# Designing an antibody Fv against an Aureobasidium protein

The target is the Cryptic loci regulator 2 N-terminal domain-containing protein from Aureobasidium.

Target sequence: MAQPRLQLDLSRLTSDGTTLGPSRRIYYPLADSHMLKLLTMRFNESATSVLYWGIEMEFVGALPHGFSEWTHDTSGQGVTINEVFGSPRNIRYRSGSHFLGHVEEIMRANENTIRVQIQNYQPNNAQNNSQMHVQNTAINCGC

Starting antibody, numbered sequentially along each chain: VH: EVKLEESGGGLVQPGGSMKLSCAASGFFKGILLYDWVRQSPEKGLEWVAEIFDKEKGYAIHYAESVKGRFTVSRDDSKSSVYLQMNSLRAEDTGIYYCSGWDFPYWGQGTLVTVSA VL: QVVLTQSPGIMSASPGEKVTITCSASSSVQDVYWFQQKPGTSPKLWIYSTDLLQSGVPARFRGSGSGTSYSLTISRMEAEDAATYYCQQQDNKTVTFGGGTKLEIK

A model of the two together, with the target as the first chain:
């Protein structure tokens, strides 16, 4: 039986992101959907994370406000490094697992908001979830 | 393997002009960015200028010390980058290196001497 | 413009000693690159993005730091490591280099 997932728009949460991207000239931006997919996978693979929230998540929309993912290839040999910028501690995250730790800090700072969404989530009432999801998809820029 | 070869250095009087060339060969992909870097005993390594590829609109940036006197250009059909140096001063003396991408590729350097 | 100050300017180390070279920035930067140069040769990219070793660089090298304070460390000095090391930053459309640290073998 497929597990239904709460669609959570990280960009609607109160965030500590700094909006500072790379100052270095060699970086190119990545669409937020790339990291959102990695975060979704890593969250749902974590028994501790799923147990704490009591539900599987699908992260949608955009990254938490003030965070962005970028890529660079310093040699032209096809080896790229992807990094998430925006940490108030000046940490650059080079994997979904590293960034998930901070995303969960943001989620816990927004616990009441997320708990209300979980409480209102009804798997047998997809219309309610579809209305909340549809309202949030305009933030995803249609990427 | 990627190779960069500078040429065009030599002796020039103050106020004179000189054009340096850097030819690139051995690409797996086109070079995103060329940098000119010079070296002297007095100043060590000093960045001079950069030029990006077509995807970055051929953006160009210069060090303040050369702005208005030096012009960088590139010709992708020849896999080459150029540095036109005008109004040369004694302080422009040094070995001029061409570097590609984010600095993993360097040429051998060409010596520029500005002396009366 | 960001000024990078390297320390020490010159140092010697015996084989097997731990070596630390520092690079201090006049204002916060996102990354520091390190270059190795031996006499009569072009600089070589050694460490990029603060802590990533360029291909072919021995594992005894380590880069670290953030903000205004960066370092290059050699866990066990070897004779081939004798060279001049330069740090570099690339913030705000400009590139600046440190003054260099000449590392000699005893």
């Amino acid at each position: 039986m497929a597990q239904p997932r709460l669609q959570l728009d990280l960009s609607r949460l109160t965030s500590d992101g700094t909006t500072l991207g790379p100052s270095r000239r060699i970086y190119y931006p990545l669409a937020d959907s790339h990291m959102l997919k990695l975060l979704t996978m890593r969250f749902n693979e974590s028994a501790t994370s799923v147990l704490y929230w009591g539900i599987e998540m699908e992260f949608v929309g955009a990254l938490p406000h003030g965070f962005s993912e970028w890529t660079h290839d310093t040699s032209g040999q096809g080896v790229t490094i992807n990094e998430v910028f925006g940490s108030p501690r000046n940490i650059r995250y080079r994997s979904g697992s590293h960034f998930l730790g901070h995303v969960e800090e943001i989620m816990r700072a927004n616990e009441n908001t997320i708990r209300v969404q979980i409480q209102n989530y009804q798997p047998n009432n997809a219309q309610n979830n579809s209305q909340m999801h549809v309202q949030n998809t305009a933030i995803n820029c249609g990427c | 393997e990627v190779k960069l070869e500078e040429s065009g250095g030599g002796l020039v009087q103050p106020g004179g002009s000189m054009k340096l060339s850097c030819a690139a060969s051995g690409f797996f992909k086109g070079i995103l960015l060329y940098d000119w870097v010079r070296q002297s005993p007095e100043k060590g390594l000093e960045w001079v200028a950069e030029i990006f590829d077509k995807e970055k609109g051929y953006a160009i940036h210069y060090a303040e010390s050369v702005k208005g006197r030096f012009t960088v250009s590139r010709d992708d059909s020849k896999s080459s980058v150029y540095l036109q140096m005008n109004s040369l001063r004694a302080e422009d003396t040094g070995i001029y290196y061409c570097s590609g991408w984010d600095f993993p590729y360097w040429g051998q350097g060409t010596l520029v001497t500005v002396s009366a | 413009q960001v000024v990078l100050t390297q320390s020490p300017g010159i140092m010697s180390a015996s084989p097997g000693e731990k070596v630390t070279i520092t690079c201090s920035a006049s204002s916060s930067v996102q990354d520091v690159y390190w270059f190795q140069q031996k006499p009569g040769t072009s600089p070589k990219l050694w460490i990029y993005s603060t802590d990533l070793l360029q291909s072919g660089v021995p594992a005894r090298f380590r880069g670290s730091g953030s903000g205004t304070s960066y370092s290059l460390t050699i866990s066990r000095m070897e004779a081939e490591d004798a060279a001049t090391y330069y740090c570099q930053q690339q913030d705000n459309k400009t590139v600046t280099f440190g003054g260099g640290t000449k590392l000699e073998i005893k």

All structures and binding effects here are computed, not measured.

## Heavy leucine 32 to serine, light tyrosine 33 to proline

Q: Heavy Leu32 rests against target Tyr28, and light Tyr33 grazes target Ile26. Would these replacements help or hurt binding?

A: Hurt, by prediction, so the starting design remains the running best. The variant cannot be placed reliably, but losing two large side chains may cost hydrophobic packing.

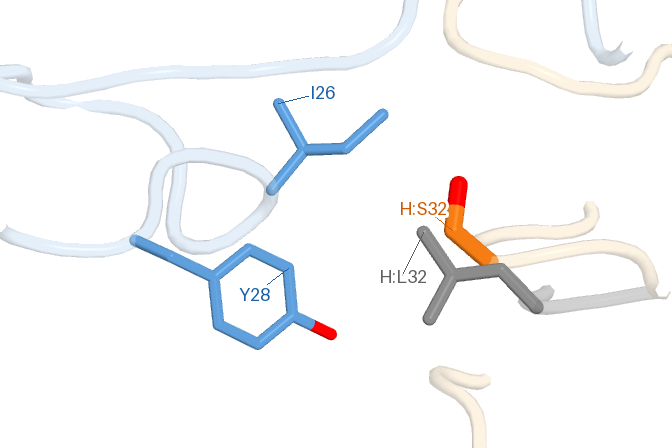
Heavy leucine 32 to serine near target Ile26 and Tyr28, with the old side chain gray, the new one orange and target residues blue. Throughout, dashed lines are the polar contacts of just the one model drawn; only those that persist from model to model count as bonds in the text.

## Heavy tryptophan 101 to asparagine, light leucine 52 to isoleucine

Q: Heavy Trp101 in CDR-H3 covers target Asp73, Ser75 and Gly76; light Leu52 meets target Arg94. Does this variant outperform the running best?

A: No; predicted binding is on par, and neither replacement is kept. Asparagine only brushes target Ile26 and Ser75, while isoleucine touches target Ile81 and Arg94. A new salt bridge from heavy Asp102 to target Arg25 may help offset the lost ring.

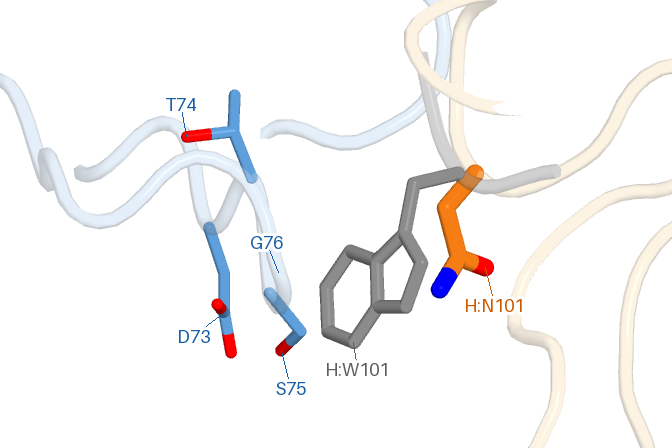
Heavy tryptophan 101 to asparagine beside target Asp73 through Gly76.

## Heavy aspartate 35 to tyrosine, light serine 49 to glutamine

Q: Heavy Asp35 has no steady target contact; light Ser49 skims target His72, Arg92 and Arg94. Is this variant stronger, weaker or unchanged?

A: Much weaker, as modelled, and it is dropped. No dependable pose emerges, though the larger side chains might crowd their surroundings.

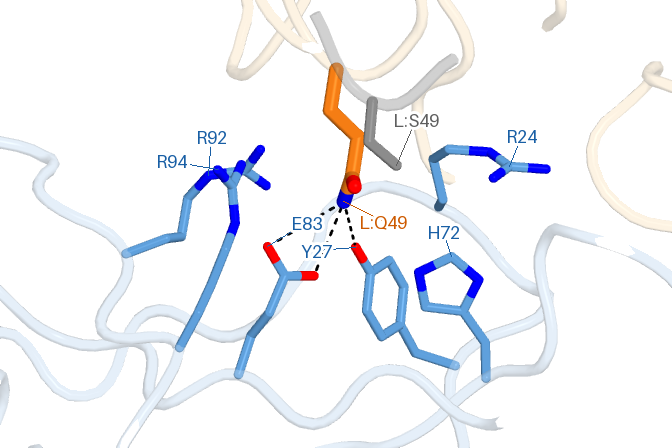
Light serine 49 to glutamine near target His72, Arg92 and Arg94.

## Heavy proline 104 to glutamate, heavy tyrosine 105 to histidine

Q: In CDR-H3, heavy Pro104 touches target Thr74, and heavy Tyr105 hydrogen-bonds to target Gln77 and the Ser75 backbone. Would replacing both help or hurt?

A: Hurt greatly, the prediction says, so both residues stay. The new contacts are uncertain; the loop may miss proline's rigidity or tyrosine's reach.

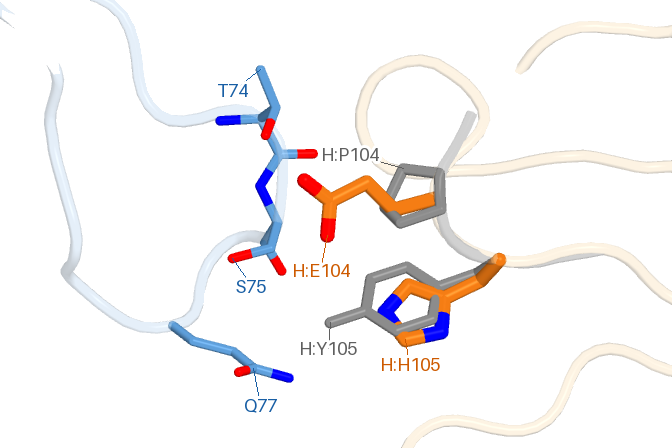
Heavy proline 104 to glutamate and tyrosine 105 to histidine, laid onto the earlier pose beside target Thr74, Ser75 and Gln77.

## Light aspartate 31 to glutamate, light leucine 52 to tyrosine

Q: Light Asp31 forms a salt bridge with target Arg92, and light Leu52 lies against target Arg94. Is it correct that this variant beats the running best?

A: No; it is predicted to underperform and is set aside. Its pose is unclear. Charge is preserved, so added length or bulk may be responsible.

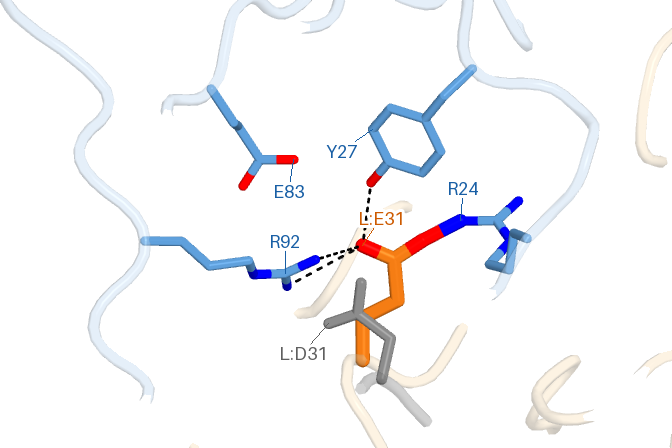
Light aspartate 31 to glutamate near target Arg24 and Arg92.

## Heavy aspartate 35 to glutamate, heavy lysine 56 to leucine

Q: Heavy Asp35 lacks a steady target partner; heavy Lys56 hydrogen-bonds to the backbone of target Tyr27 and leans on Tyr28. Stronger binder, weaker binder or no change?

A: A far weaker predicted binder, which is discarded. There is no reliable pose, but leucine's side chain cannot supply lysine's hydrogen bond, which may contribute.

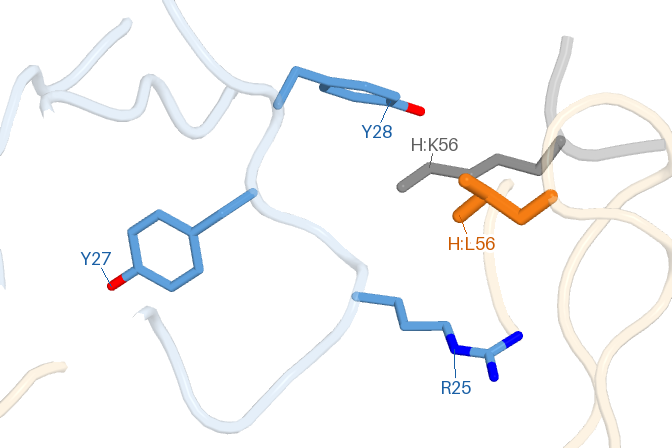
Heavy lysine 56 to leucine beside target Arg25, Tyr27 and Tyr28.

## Heavy phenylalanine 52 to leucine, light asparagine 92 to glycine

Q: Heavy Phe52 in CDR-H2 presses against target Arg25; light Asn92 in CDR-L3 grazes target Ser23. Would these replacements help or hurt?

A: Help greatly, by prediction, and this becomes the running best. Leucine still meets target Arg25, while glycine's backbone hydrogen-bonds to that arginine and the target Ser23 backbone. Heavy His61 also bonds to target Arg25, although CDR-H3 loses some packing. Glycine's flexibility may let the loops fit closely, but either replacement could drive the gain.

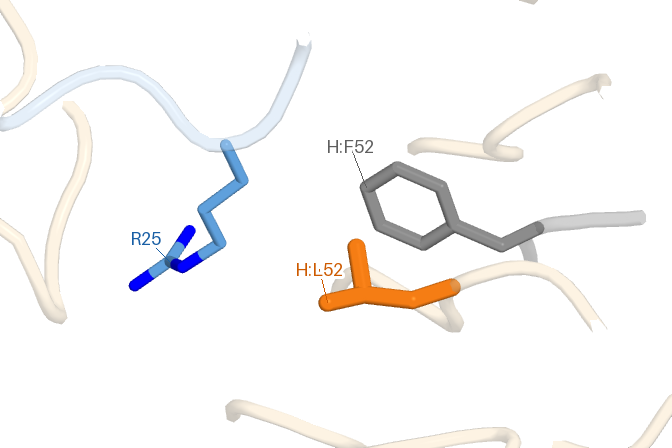
Heavy phenylalanine 52 to leucine beside target Arg25.

## Heavy glutamate 55 to aspartate, light glycine 92 to tyrosine

Q: Heavy Glu55 contacts target Tyr28, and light Gly92 bonds to target Ser23 and Arg25. Does this variant outperform the running best?

A: No; computed binding is far worse, and it is dropped. Aspartate scarcely reaches target Tyr28, tyrosine makes no steady contact, and heavy His61 releases target Arg25. The bulky ring may disrupt the close backbone fit.

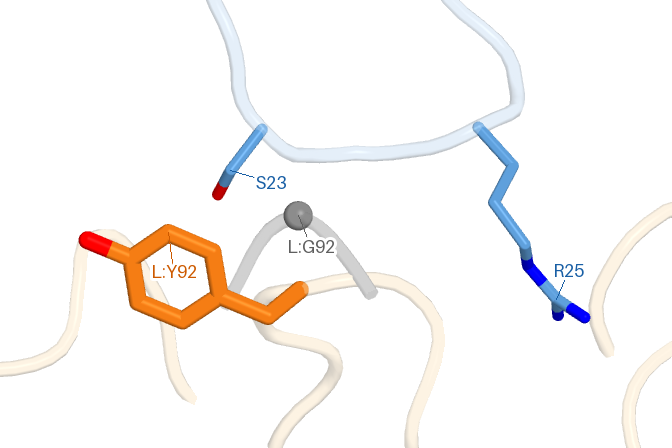
Light glycine 92 to tyrosine near target Ser23 and Arg25.

## Light glutamine 30 to lysine, light glycine 92 to proline

Q: Light Gln30 in CDR-L1 hydrogen-bonds to target Gly21 and Ser23; light Gly92 holds target Ser23 and Arg25. Is the variant stronger, weaker or unchanged?

A: Weaker, as modelled, so neither replacement stays. The pose shifts, lysine bonds to the target Pro22 backbone, and proline finds no steady partner. Lysine's side chain cannot accept hydrogen bonds and proline's backbone cannot donate them, which may undo the network.

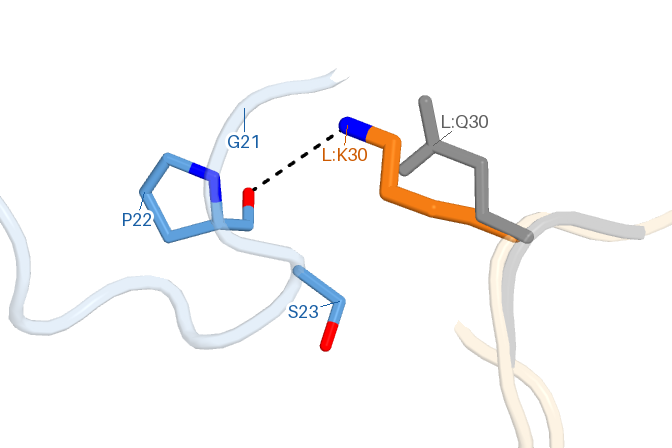
Light glutamine 30 to lysine near target Gly21, Pro22 and Ser23, with the old binder laid onto the new pose.

## Heavy aspartate 53 to glutamate, light glutamine 90 to serine

Q: Heavy Asp53 hydrogen-bonds to target Tyr28; light Gln90 bonds to target Ser23 and Arg25 and touches Arg24. Would these replacements help or hurt?

A: Help, in the prediction, and both enter the running best. Glutamate keeps the bond to target Tyr28, while serine retains only packing against target Arg24. These contacts do not explain the gain.

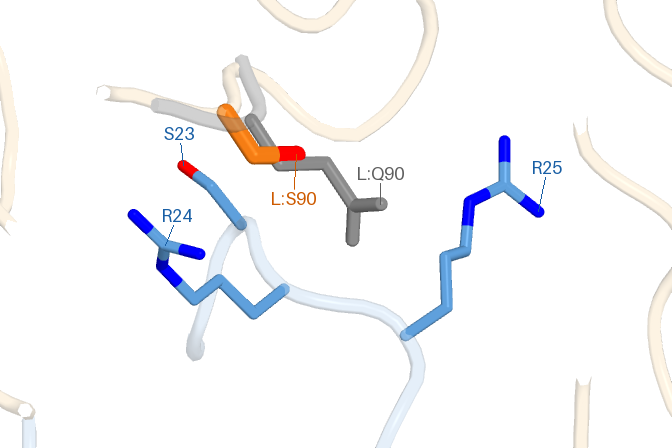
Light glutamine 90 to serine beside target Ser23, Arg24 and Arg25.

## Light serine 90 to glutamine, light glycine 92 to proline

Q: Light Ser90 touches target Arg24, and light Gly92 bonds to target Ser23 and Arg25. Is it correct that this variant outperforms the running best?

A: No; it is predicted to fall far behind and is discarded. Glutamine hydrogen-bonds to all three target residues, but proline merely rests on Ser23. Losing glycine's backbone bonds plausibly matters, though the reversal at light 90 may contribute.

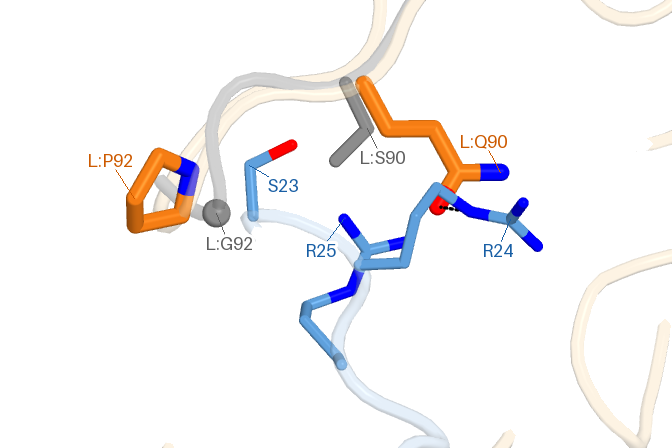
Light serine 90 to glutamine and glycine 92 to proline beside target Ser23, Arg24 and Arg25.

## Heavy lysine 56 to asparagine, light glutamine 30 to tyrosine

Q: Heavy Lys56 bonds to the target backbone at Arg25 and Tyr27, as light Gln30 does at Gly21 and Ser23. Stronger binder, weaker binder or no change?

A: Much weaker, by computation; the running best stands. Asparagine just grazes target Tyr28, and tyrosine lies against target Leu20 and Asn90. Giving up both sets of hydrogen bonds probably outweighs the new packing.

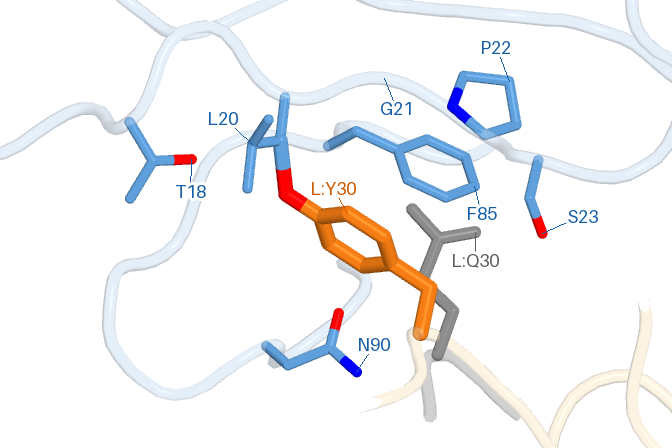
Light glutamine 30 to tyrosine near target Leu20, Gly21, Ser23 and Asn90.

## Light glutamine 30 to serine, light valine 32 to glutamine

Q: Besides its hydrogen bonds, light Gln30 nestles against target Pro22 and Phe85; light Val32 skims target Arg24. Would these replacements help or hurt?

A: Hurt, as predicted, and neither is kept. Serine retains only a bond to target Ser23, while the new glutamine hardly engages target Arg24. Serine seems too short to span this patch.

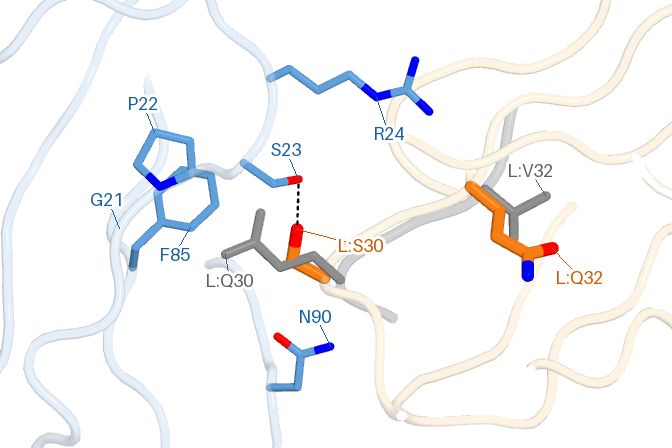
Light glutamine 30 to serine and valine 32 to glutamine near target Gly21 through Arg24.

## Light tyrosine 33 to glutamine, light aspartate 91 to glutamine

Q: Light Tyr33 lies against target Arg24, and light Asp91 brushes target Ser23. Does this variant beat the running best?

A: No; expected binding is far weaker, and it is dropped. Both glutamines keep those contacts, but the pose shifts, and heavy Leu52 and light Gln30 lose interactions. The original residues may help orient the antibody.

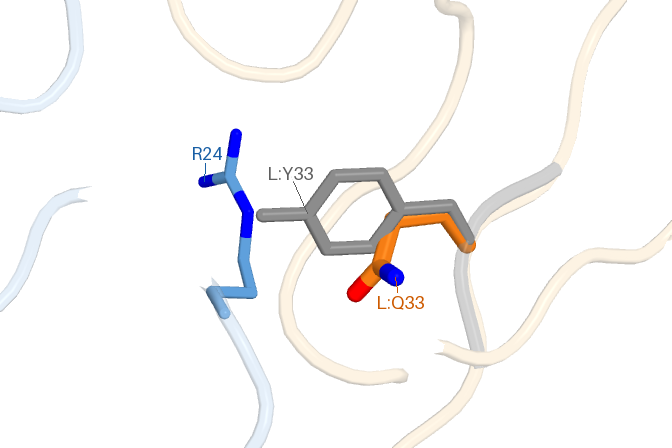
Light tyrosine 33 to glutamine beside target Arg24, with the old binder laid onto the new pose.

## Heavy leucine 32 to isoleucine, light valine 32 to proline

Q: Heavy Leu32 now contacts target Ile26, and light Val32 grazes target Arg24. Is this variant stronger, weaker or unchanged?

A: Weaker, as modelled, so it is not kept. Isoleucine loses steady contact, proline still only skims target Arg24, and light Asp31 loses packing against target Arg92. Isoleucine's branching near the backbone or proline's stiffness may reshape the loops.

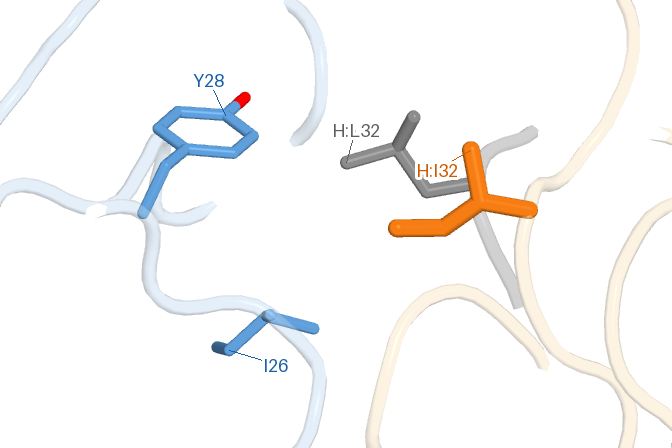
Heavy leucine 32 to isoleucine near target Ile26 and Tyr28.

## What the predictions favor

The overall best carries heavy phenylalanine 52 to leucine, heavy aspartate 53 to glutamate, light glutamine 90 to serine and light asparagine 92 to glycine. It is predicted to bind far better than the start, with moderate confidence in its interface.

Final sequence: VH: EVKLEESGGGLVQPGGSMKLSCAASGFFKGILLYDWVRQSPEKGLEWVAEILEKEKGYAIHYAESVKGRFTVSRDDSKSSVYLQMNSLRAEDTGIYYCSGWDFPYWGQGTLVTVSA VL: QVVLTQSPGIMSASPGEKVTITCSASSSVQDVYWFQQKPGTSPKLWIYSTDLLQSGVPARFRGSGSGTSYSLTISRMEAEDAATYYCQQSDGKTVTFGGGTKLEIK

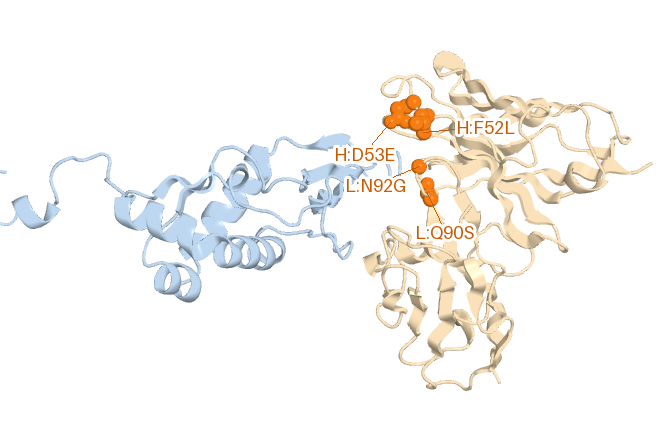
The final complex, with the target pale blue, the binder pale orange and side chains that differ from the start as orange spheres.

The predictions favor hydrogen bonds along the target loop from Gly21 to Tyr27. That means glycine at light 92 and long polar side chains that reach the target backbone: glutamine at light 30 and lysine at heavy 56. Around them, heavy Leu52 and His61 meet target Arg25, light Tyr33 and Ser90 meet target Arg24, and heavy Glu53 bonds to target Tyr28.

Acidic residues complement the target's arginines: light Asp31 pairs with target Arg24 and Arg92, and light Asp51 with target Arg94. Hydrophobic heavy Leu32 covers target Ile26, and aromatic heavy Tyr105 holds target Ser75.

The predictions discourage tyrosine or proline at light 92, replacing light Gln30 or heavy Lys56, enlarging heavy Asp35 and adding prolines to CDR-L1. Because every variant pairs two replacements, these preferences for single positions remain inferences.